Q: The target is glutathione peroxidase, from Euteleostomi; the sequence may be a single domain of it.
Target sequence: MWIGLNAWPCYSGSTLEQFPVLNRLMTTFKDASFSILGFPCNQFGLQSPEENEETLSVLQYVRPGQGFLPNFPLFAKVDVNGHKEHPLYAYLKESCPFVNTIIGDTHRLHWSPVKVSDVRWNFEKFLVDADGIPIRRYDLKTSFDVIESDIHMLLKKDSASTDSSN
Starting binder, a minibinder of 84 residues: SSDDESERARLFIAALKELADSPSGDDDDDDQMLRVSSTNLEDLLDFFIRALKRILKFSPDNEEAKEILAKFEKKREKFRERNR

Predicted starting complex, target first:
Amino acid sequence: MWIGLNAWPCYSGSTLEQFPVLNRLMTTFKDASFSILGFPCNQFGLQSPEENEETLSVLQYVRPGQGFLPNFPLFAKVDVNGHKEHPLYAYLKESCPFVNTIIGDTHRLHWSPVKVSDVRWNFEKFLVDADGIPIRRYDLKTSFDVIESDIHMLLKKDSASTDSSN
Amino acid sequence: SSDDESERARLFIAALKELADSPSGDDDDDDQMLRVSSTNLEDLLDFFIRALKRILKFSPDNEEAKEILAKFEKKREKFRERNR
């Protein structure tokens, strides 16, 4: 079972809070078929100006800093909204309903076209099952306890199911 | 339904194809998916390989899925050689 997360190594205060907890999730589920996938994106307040090659160094020395290293994969920078959106995010957005009904102020939307399903901000997360189906979406404000509980339930479902086609 | 599952599989294969294909980078083994961290690369490749094999179980004729599976299996073998 795999989880697709929009993880963001930028200069925001959320980076200090989110990244250590993401490492803890990886450690909690290290013996399960689980991973976090991080996709850097510069579409929300231009908070990740680094080149792809610099992303690990920024995490380690700037924010969170103090030698922090993610224990989950980080990909090259992608667009999650607009005409250059990565096909993965087109898929995730099409498969999972948005959490926040407010899209935002039109003066702050820096992509086109704008879709109802668009990612709202940094650290939006998609829970994807073992078959690659996105089953739940979380915004930045969703407690990690909720996410962890959902992972536990999904892992139970996978271990109990050998013939779930009914 | 099977039509809905087939469409989701097609979209997921397209997503994995974009992740597997090399962007316009200069590094010899860097695809967009693999550029930033190698910490859990083998586990990630195992995840994608398993997902593609499940798609092929339902759609054995899917040539695009076979091609992408071969790319990921090759990357996993290359990673294992470097870390042995």
């Amino acid at each position: 079972m795999w989880i697709g997360l929009n993880a963001w190594p930028c200069y925001s205060g959320s980076t200090l809070e989110q990244f250590p907890v993401l490492n803890r999730l990886m450690t909690t589920f290290k013996d399960a078929s689980f991973s976090i996938l991080g996709f850097p994106c510069n579409q929300f307040g231009l908070q990740s100006p680094e080149e792809n090659e610099e992303t690990l160094s920024v995490l380690q020395y700037v924010r969170p800093g103090q030698g922090f290293l993610p224990n989950f994969p980080l990909f090259a920078k992608v667009d999650v909204n607009g005409h250059k959106e990565h096909p993965l995010y087109a898929y995730l957005k099409e498969s999972c309903p948005f959490v926040n009904t407010i899209i935002g102020d039109t003066h702050r939307l820096h992509w086109s076209p704008v879709k109802v399903s668009d990612v709202r901000w940094n650290f939006e997360k998609f829970l994807v099952d073992a078959d690659g189906i996105p089953i739940r979406r979380y915004d930045l404000k969703t407690s990690f306890d909720v996410i962890e509980s959902d992972i536990h339930m999904l892992l139970k479902k996978d271990s109990a199911s050998t013939d779930s086609s009914n | 339904s099977s039509d809905d599952e087939s469409e989701r599989a097609r979209l997921f294969i397209a997503a994995l194809k974009e992740l597997a294909d090399s962007p316009s980078g200069d590094d010899d083994d860097d695809d967009q998916m693999l550029r930033v961290s190698s910490t859990n690369l083998e586990d990630l490749l195992d995840f994608f390989i398993r997902a593609l094999k499940r798609i092929l179980k339902f759609s054995p004729d899917n040539e695009e899925a076979k091609e992408i599976l071969a790319k990921f299996e090759k990357k996993r073998e290359k990673f294992r050689e470097r870390n042995r």
Every structure and every binding outcome discussed here is computed, not measured. The first step is E7A + L44M, with residue 7 in the binder's first helix and residue 44 in its second. What do the old residues touch, and what follows?

A: For the starting design, the model settles on no reliable placement against the target, so Glu7 and Leu44 have no contacts worth naming. With both changes made, the design is superior by the score, and both carry forward. Binder Met44 now rests against target Leu37, Pro73 and Phe75, while Ala7 has no lasting contact. A long, nonpolar side chain plausibly suits that greasy patch, but the two changes came together, so neither can be given the credit.

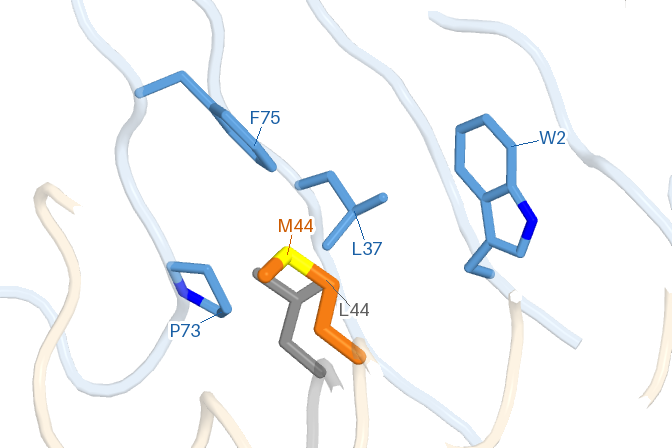
Close-up of L44M, with the old binder side chain in gray, the new one in orange and target residues Trp2, Leu37, Pro73 and Phe75 in blue. In every panel, a dashed line is a polar contact in that particular model; the description keeps to bonds found in a majority of the models.

Q: The next step is F47H, alone. Phe47, in the second helix, lies against target Met1, Trp2, Ser33, Phe34 and Ser35. Does histidine do as well there?

A: No, this variant is expected to be a weaker binder, so Phe47 stays. The model no longer gives a reliable placement, and His47 has no dependable contacts. A likely reason is that histidine, smaller and more polar, gives up nonpolar contact with Trp2 and Phe34.

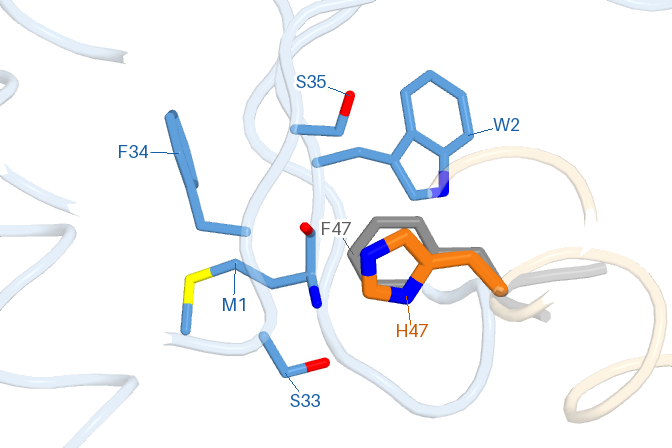
Close-up of F47H, with target residues Met1, Trp2, Ser33, Phe34 and Ser35 drawn.

Q: Now four changes at once: L19Y + F47W + R54M + K57R. Leu19, in the first helix, touches target Phe75 and His86. Phe47 has the contacts just described. Arg54, in the second helix, forms a salt bridge with target Asp131, and Lys57 has no lasting contact. What happens?

A: The set is predicted to destabilize the complex relative to the best design so far, and none of it is kept. Again the placement is unreliable, so no new contacts can be read. Methionine cannot carry the charge that Arg54 offers Asp131, which may be part of the problem, but four simultaneous changes cannot be told apart.

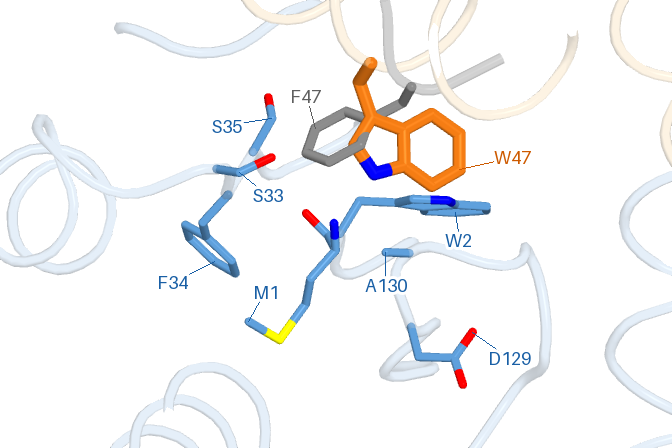
Close-up of F47W, with target residues Met1, Trp2, Ser33, Phe34, Ser35, Asp129 and Ala130 drawn.

Q: Next comes R35Y + F47M. Arg35, in the loop before the second helix, touches target Asn52 and Ala76, and its side chain hydrogen-bonds to the backbone of Asn52. Phe47 is as before. Is this pair any different?

A: Hardly: it scores about level with the best design so far, which stays in place. Tyr35 trades the old contacts for target Phe75. Met47 keeps Met1, Trp2 and Ser35 but loses Ser33 and Phe34. Nearby, binder Phe48 gains Trp2, while Val36 loses Pro73. The likely reading is that gains and losses roughly cancel, since nonpolar contact survives at both positions.

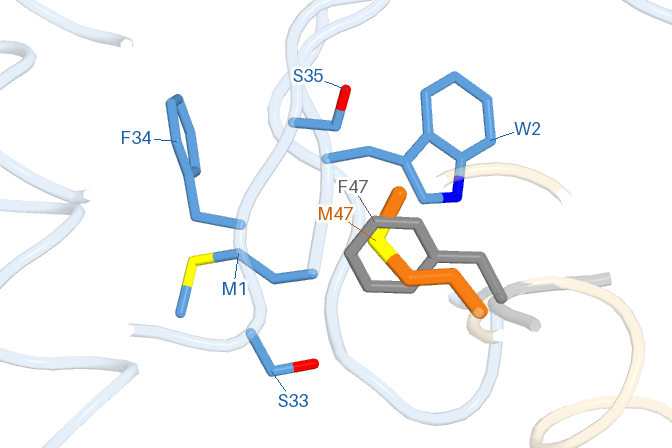
Close-up of F47M, with target residues Met1, Trp2, Ser33, Phe34 and Ser35 drawn.

Q: The next step is M33I, a single change in the same loop. Met33 only grazes target Phe75. Can isoleucine use the spot better?

A: Yes, the variant is superior by the score, and Ile33 carries forward. It sits more firmly against Phe75, and its neighbor Leu34 gains contact with target Thr55 and a backbone-to-backbone hydrogen bond with Leu74. A compact nonpolar side chain probably suits this place beside an aromatic ring.

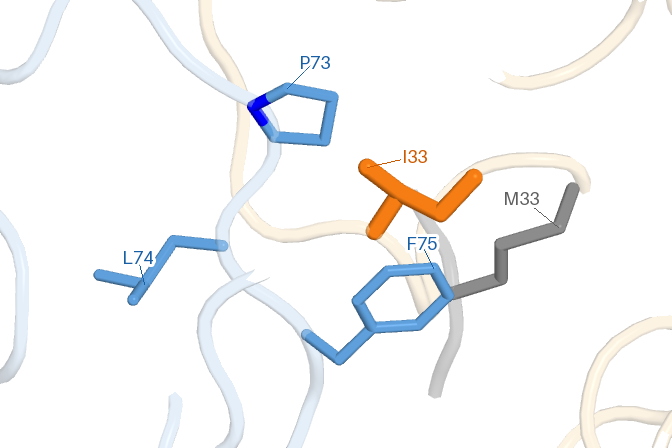
Close-up of M33I, the old binder laid onto the new pose, with target residues Pro73, Leu74 and Phe75 drawn.

Q: Then R8K + M44L. Arg8, in the first helix, lies against target Tyr91, and Met44 touches Leu37, Pro73 and Phe75. Both swaps look conservative. Are they harmless?

A: Not by the prediction: the pair is expected to be a weaker binder, and both changes are dropped. Lys8 still reaches Tyr91, but Leu44 keeps only Leu37 and loses Pro73 and Phe75. Leucine's shorter reach is a plausible cause, though the lysine was not tested separately.

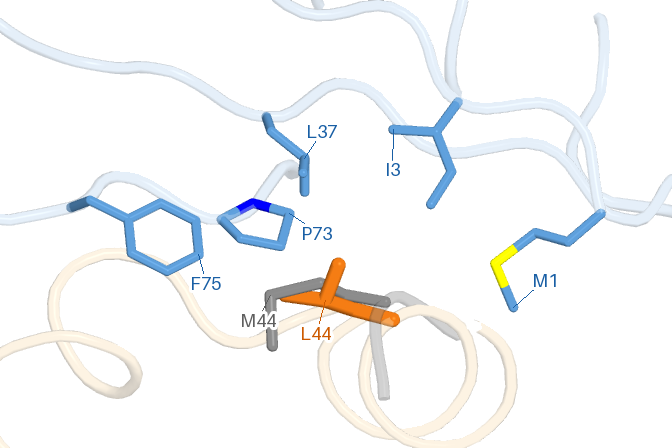
Close-up of M44L, with target residues Met1, Ile3, Leu37, Pro73 and Phe75 drawn.

Q: Next, V36E + D43E. Val36, in the loop, leans on target Pro73. Asp43, in the second helix, makes only slight contact with target Phe34. How does the pair fare?

A: Badly: it is predicted to destabilize the complex by a large margin, and the best design so far is unchanged. The model finds no trustworthy placement. Replacing nonpolar Val36 with a charged glutamate beside a proline is a likely contributor, although D43E came along with it.

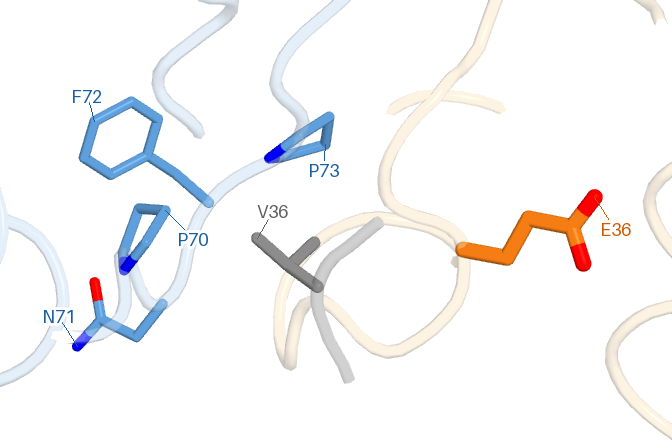
Close-up of V36E, the variant laid onto the earlier design's pose, with target residues Pro70, Asn71, Phe72 and Pro73 drawn.

Q: What about L34M + A51V? Loop residue Leu34 touches target Asn52, Thr55, Leu74, Phe75 and Ala76, and its backbone bonds with that of Leu74. Ala51, in the second helix, lightly meets Asp131 and Gly132.

A: This pair is far inferior by the score, so Leu34 and Ala51 remain. The predicted placement is lost, leaving no contacts to compare. Both new side chains are nonpolar like the old ones, so simple polarity does not explain the drop, and the pair leaves open which change matters.

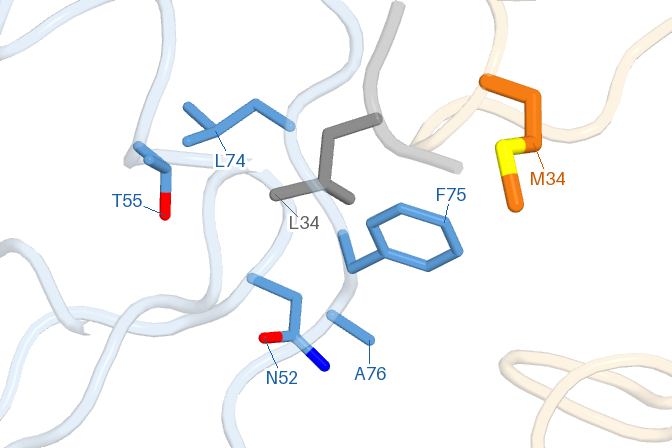
Close-up of L34M, the variant laid onto the earlier design's pose, with target residues Asn52, Thr55, Leu74, Phe75 and Ala76 drawn.

Q: Position 34 comes up again in L34E + R54K. Leu34 has the contacts just listed, and Arg54 has its salt bridge with Asp131. What does the prediction say?

A: The variant is expected to be a weaker binder, and neither change is kept. Lys54 retains both the contact and the salt bridge with Asp131. Glu34, however, has no lasting contact, and binder Gln32 loses its backbone hydrogen bond with target Ala76. A charged side chain probably fits poorly where leucine met mostly nonpolar neighbors, though the pairing keeps that from being proven.

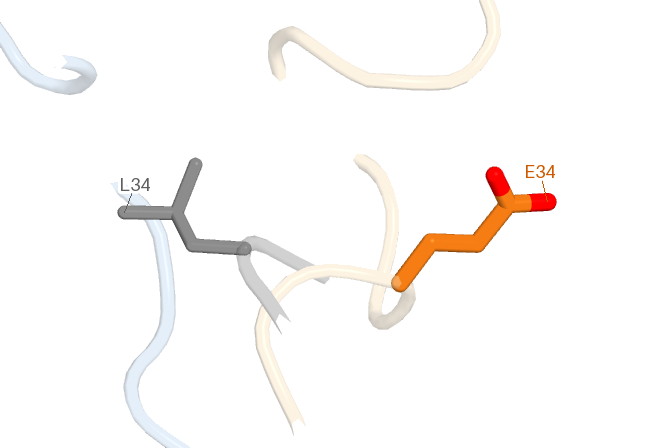
Close-up of L34E, the old binder laid onto the new pose, with no target residue close enough to be drawn.

Q: Now N40Q + R54H, both in the second helix. Asn40 touches target Pro73, and its side chain hydrogen-bonds to the backbone of Asn71. Arg54 is again the salt-bridge partner of Asp131. Is giving up that arginine costly?

A: Not in this pairing, which is predicted to stabilize the complex; both changes carry forward. Gln40 keeps the bond to Asn71 and the contact with Pro73, and adds Phe72. His54 still touches Asp131 but without the salt bridge, while binder Arg50 gains a hydrogen bond to the backbone of Ala130. Glutamine's extra length may explain its added contact, but the separate effects are unknown.

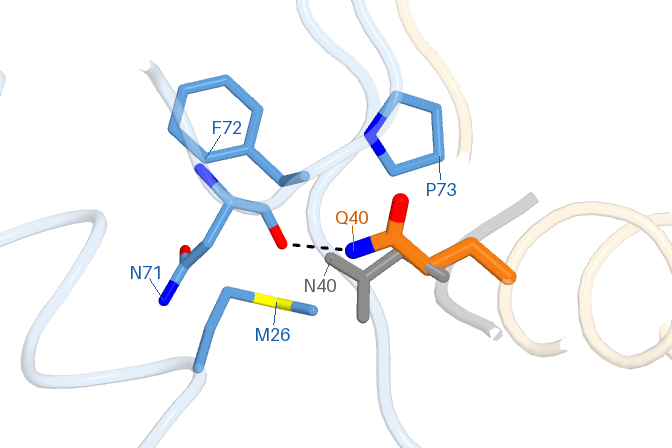
Close-up of N40Q, with target residues Met26, Asn71, Phe72 and Pro73 drawn.

Q: Next is a set of four: R35H + V36T + D43L + F47H. In the best design so far, Arg35 touches target Leu56, Leu69 and Pro70, with a side-chain hydrogen bond to the backbone of Pro70 and a backbone-to-backbone one with Leu74. Val36 meets Pro73, Asp43 has no lasting contact, and Phe47 meets Trp2, Ser33 and Phe34. F47H has already been tried alone. Does it matter what surrounds it?

A: It seems to: the set is superior by the score, and all four carry forward. His35 keeps both hydrogen bonds and loses only Leu69. Thr36 still meets Pro73. Leu43 lightly touches Ala32, Ser33, Phe34 and Ser35. His47 now contacts Met1, Trp2 and Ser33, and hydrogen-bonds to Ser35 and to the backbone of Met1. Elsewhere, Ala14 loses Pro87. Histidine's polarity plausibly suits those bonds, but its earlier failure means that the result depends on context, and no single change earns the credit.

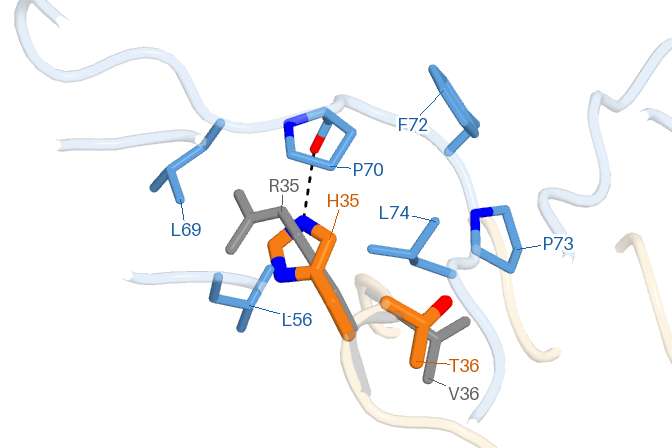
Close-up of R35H and V36T, with target residues Leu56, Leu69, Pro70, Phe72, Pro73 and Leu74 drawn.

Q: Back to the first helix, with L11A + L19F. Leu11 touches target Tyr91 and Glu94; Leu19 touches Phe75 and His86. One side chain shrinks and the other grows. What is the net effect?

A: The pair is expected to be a weaker binder, so both leucines stay. Ala11 retains only a faint touch on Tyr91. Phe19 actually gains contacts, adding Phe39 and Leu88 to the old two, yet the design still falls behind. Arg8 also loses Ser95. The small alanine is the more obvious suspect, but the two changes were not separated.

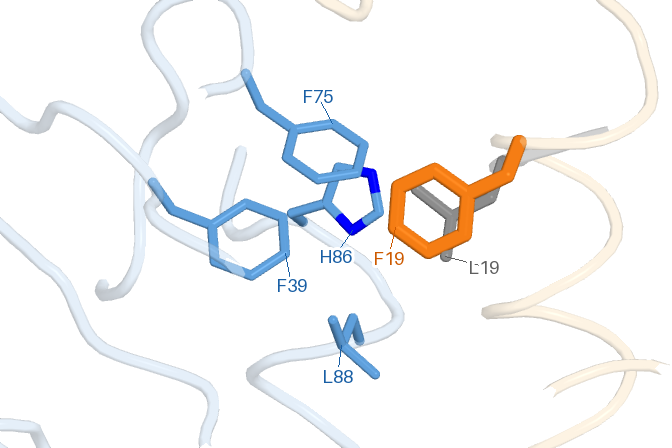
Close-up of L19F, with target residues Phe39, Phe75, His86 and Leu88 drawn.

Q: The next step is R8V, alone. In the best design so far, Arg8 lies against target Ser95. Would a nonpolar side chain serve here?

A: It is predicted to destabilize the complex, and Arg8 is retained. Val8 does meet Tyr91, but loses Ser95. Binder His47 also shifts, exchanging its hydrogen bond to Ser35 for one to Ser33 and picking up contact with Phe34. Valine lacks arginine's length and charge, which probably matters at this polar edge.

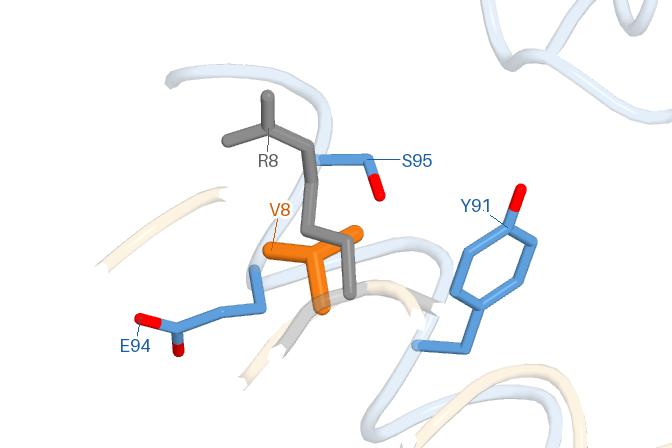
Close-up of R8V, with target residues Tyr91, Glu94 and Ser95 drawn.

Q: Then A14P, also alone and in the first helix. Ala14 only brushes target Pro87. Proline often disturbs helices, so what does it do here?

A: The variant is superior by the score, and Pro14 carries forward. Its own contact is the same light touch on Pro87. Elsewhere, Arg8 moves from Ser95 to Tyr91 and Ile133, and Gln40 gains a hydrogen bond to Ser35. The direct contacts do not explain the improvement, so the cause remains open.

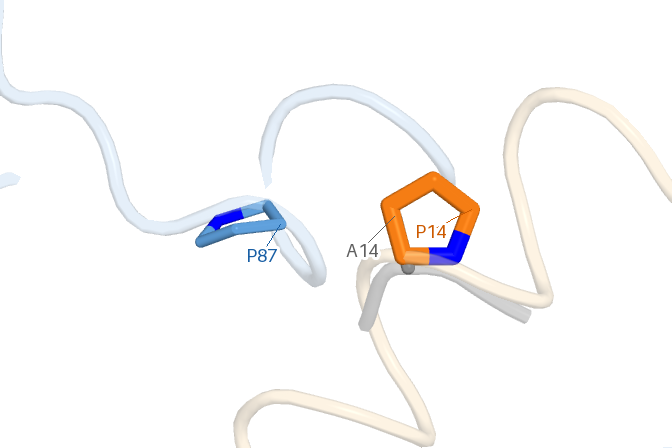
Close-up of A14P, with target residue Pro87 drawn.

Q: Next, K53R in the second helix. Lys53 has no lasting contact with the target. Does arginine find one?

A: It does not, and the score is essentially unchanged, so Lys53 stays. Swapping one positive side chain for another away from the interface would be expected to matter little.

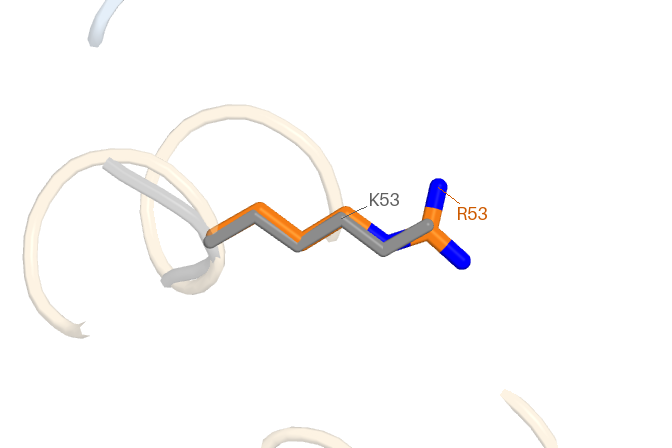
Close-up of K53R, with no target residue close enough to be drawn.

Q: Which design is best overall, and how does it sit on the target?

A: It is the design reached with A14P, far superior by the score to the starting one, and its placement is now predicted with confidence.
Final binder: SSDDESARARLFIPALKELADSPSGDDDDDDQILHTSSTQLELMLDHFIRALKHILKFSPDNEEAKEILAKFEKKREKFRERNR

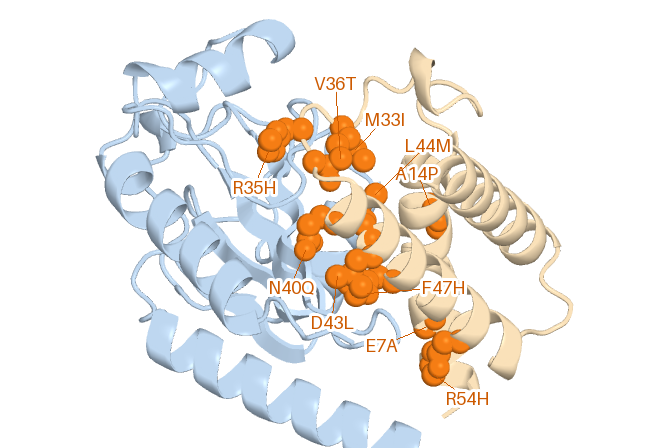
The whole final complex, with the target in pale blue, the binder in pale orange and the side chains that differ from the start as orange spheres.

Q: So what does this target want from a binder?

A: The predictions favor a nonpolar core with polar contacts around it. In the loop, Leu34 sits among Asn52, Thr55, Phe75 and Ala76; both replacements, methionine and glutamate, lose, though each had a partner. Ile33 against Phe75 is a clearer gain, tested alone. At 44, methionine is favored over leucine near Leu37 and Phe75, again only in pairs. Leu11 and Leu19 are best kept, on less certain evidence.

Around that core, position 8 favors arginine, beside Tyr91 and Ile133. Arg50 pairs with Asp131 and Asp158, so a positive charge suits that end; at 54, histidine is accepted without a salt bridge. Gln40 and His35 supply hydrogen bonds, and His47 does so too, but only in the right surroundings.

What to avoid is acidic side chains at 34 and probably 36, a short nonpolar one at 8, and any assumption that a change behaves the same in every background. Pro14 helps for reasons the contacts do not show.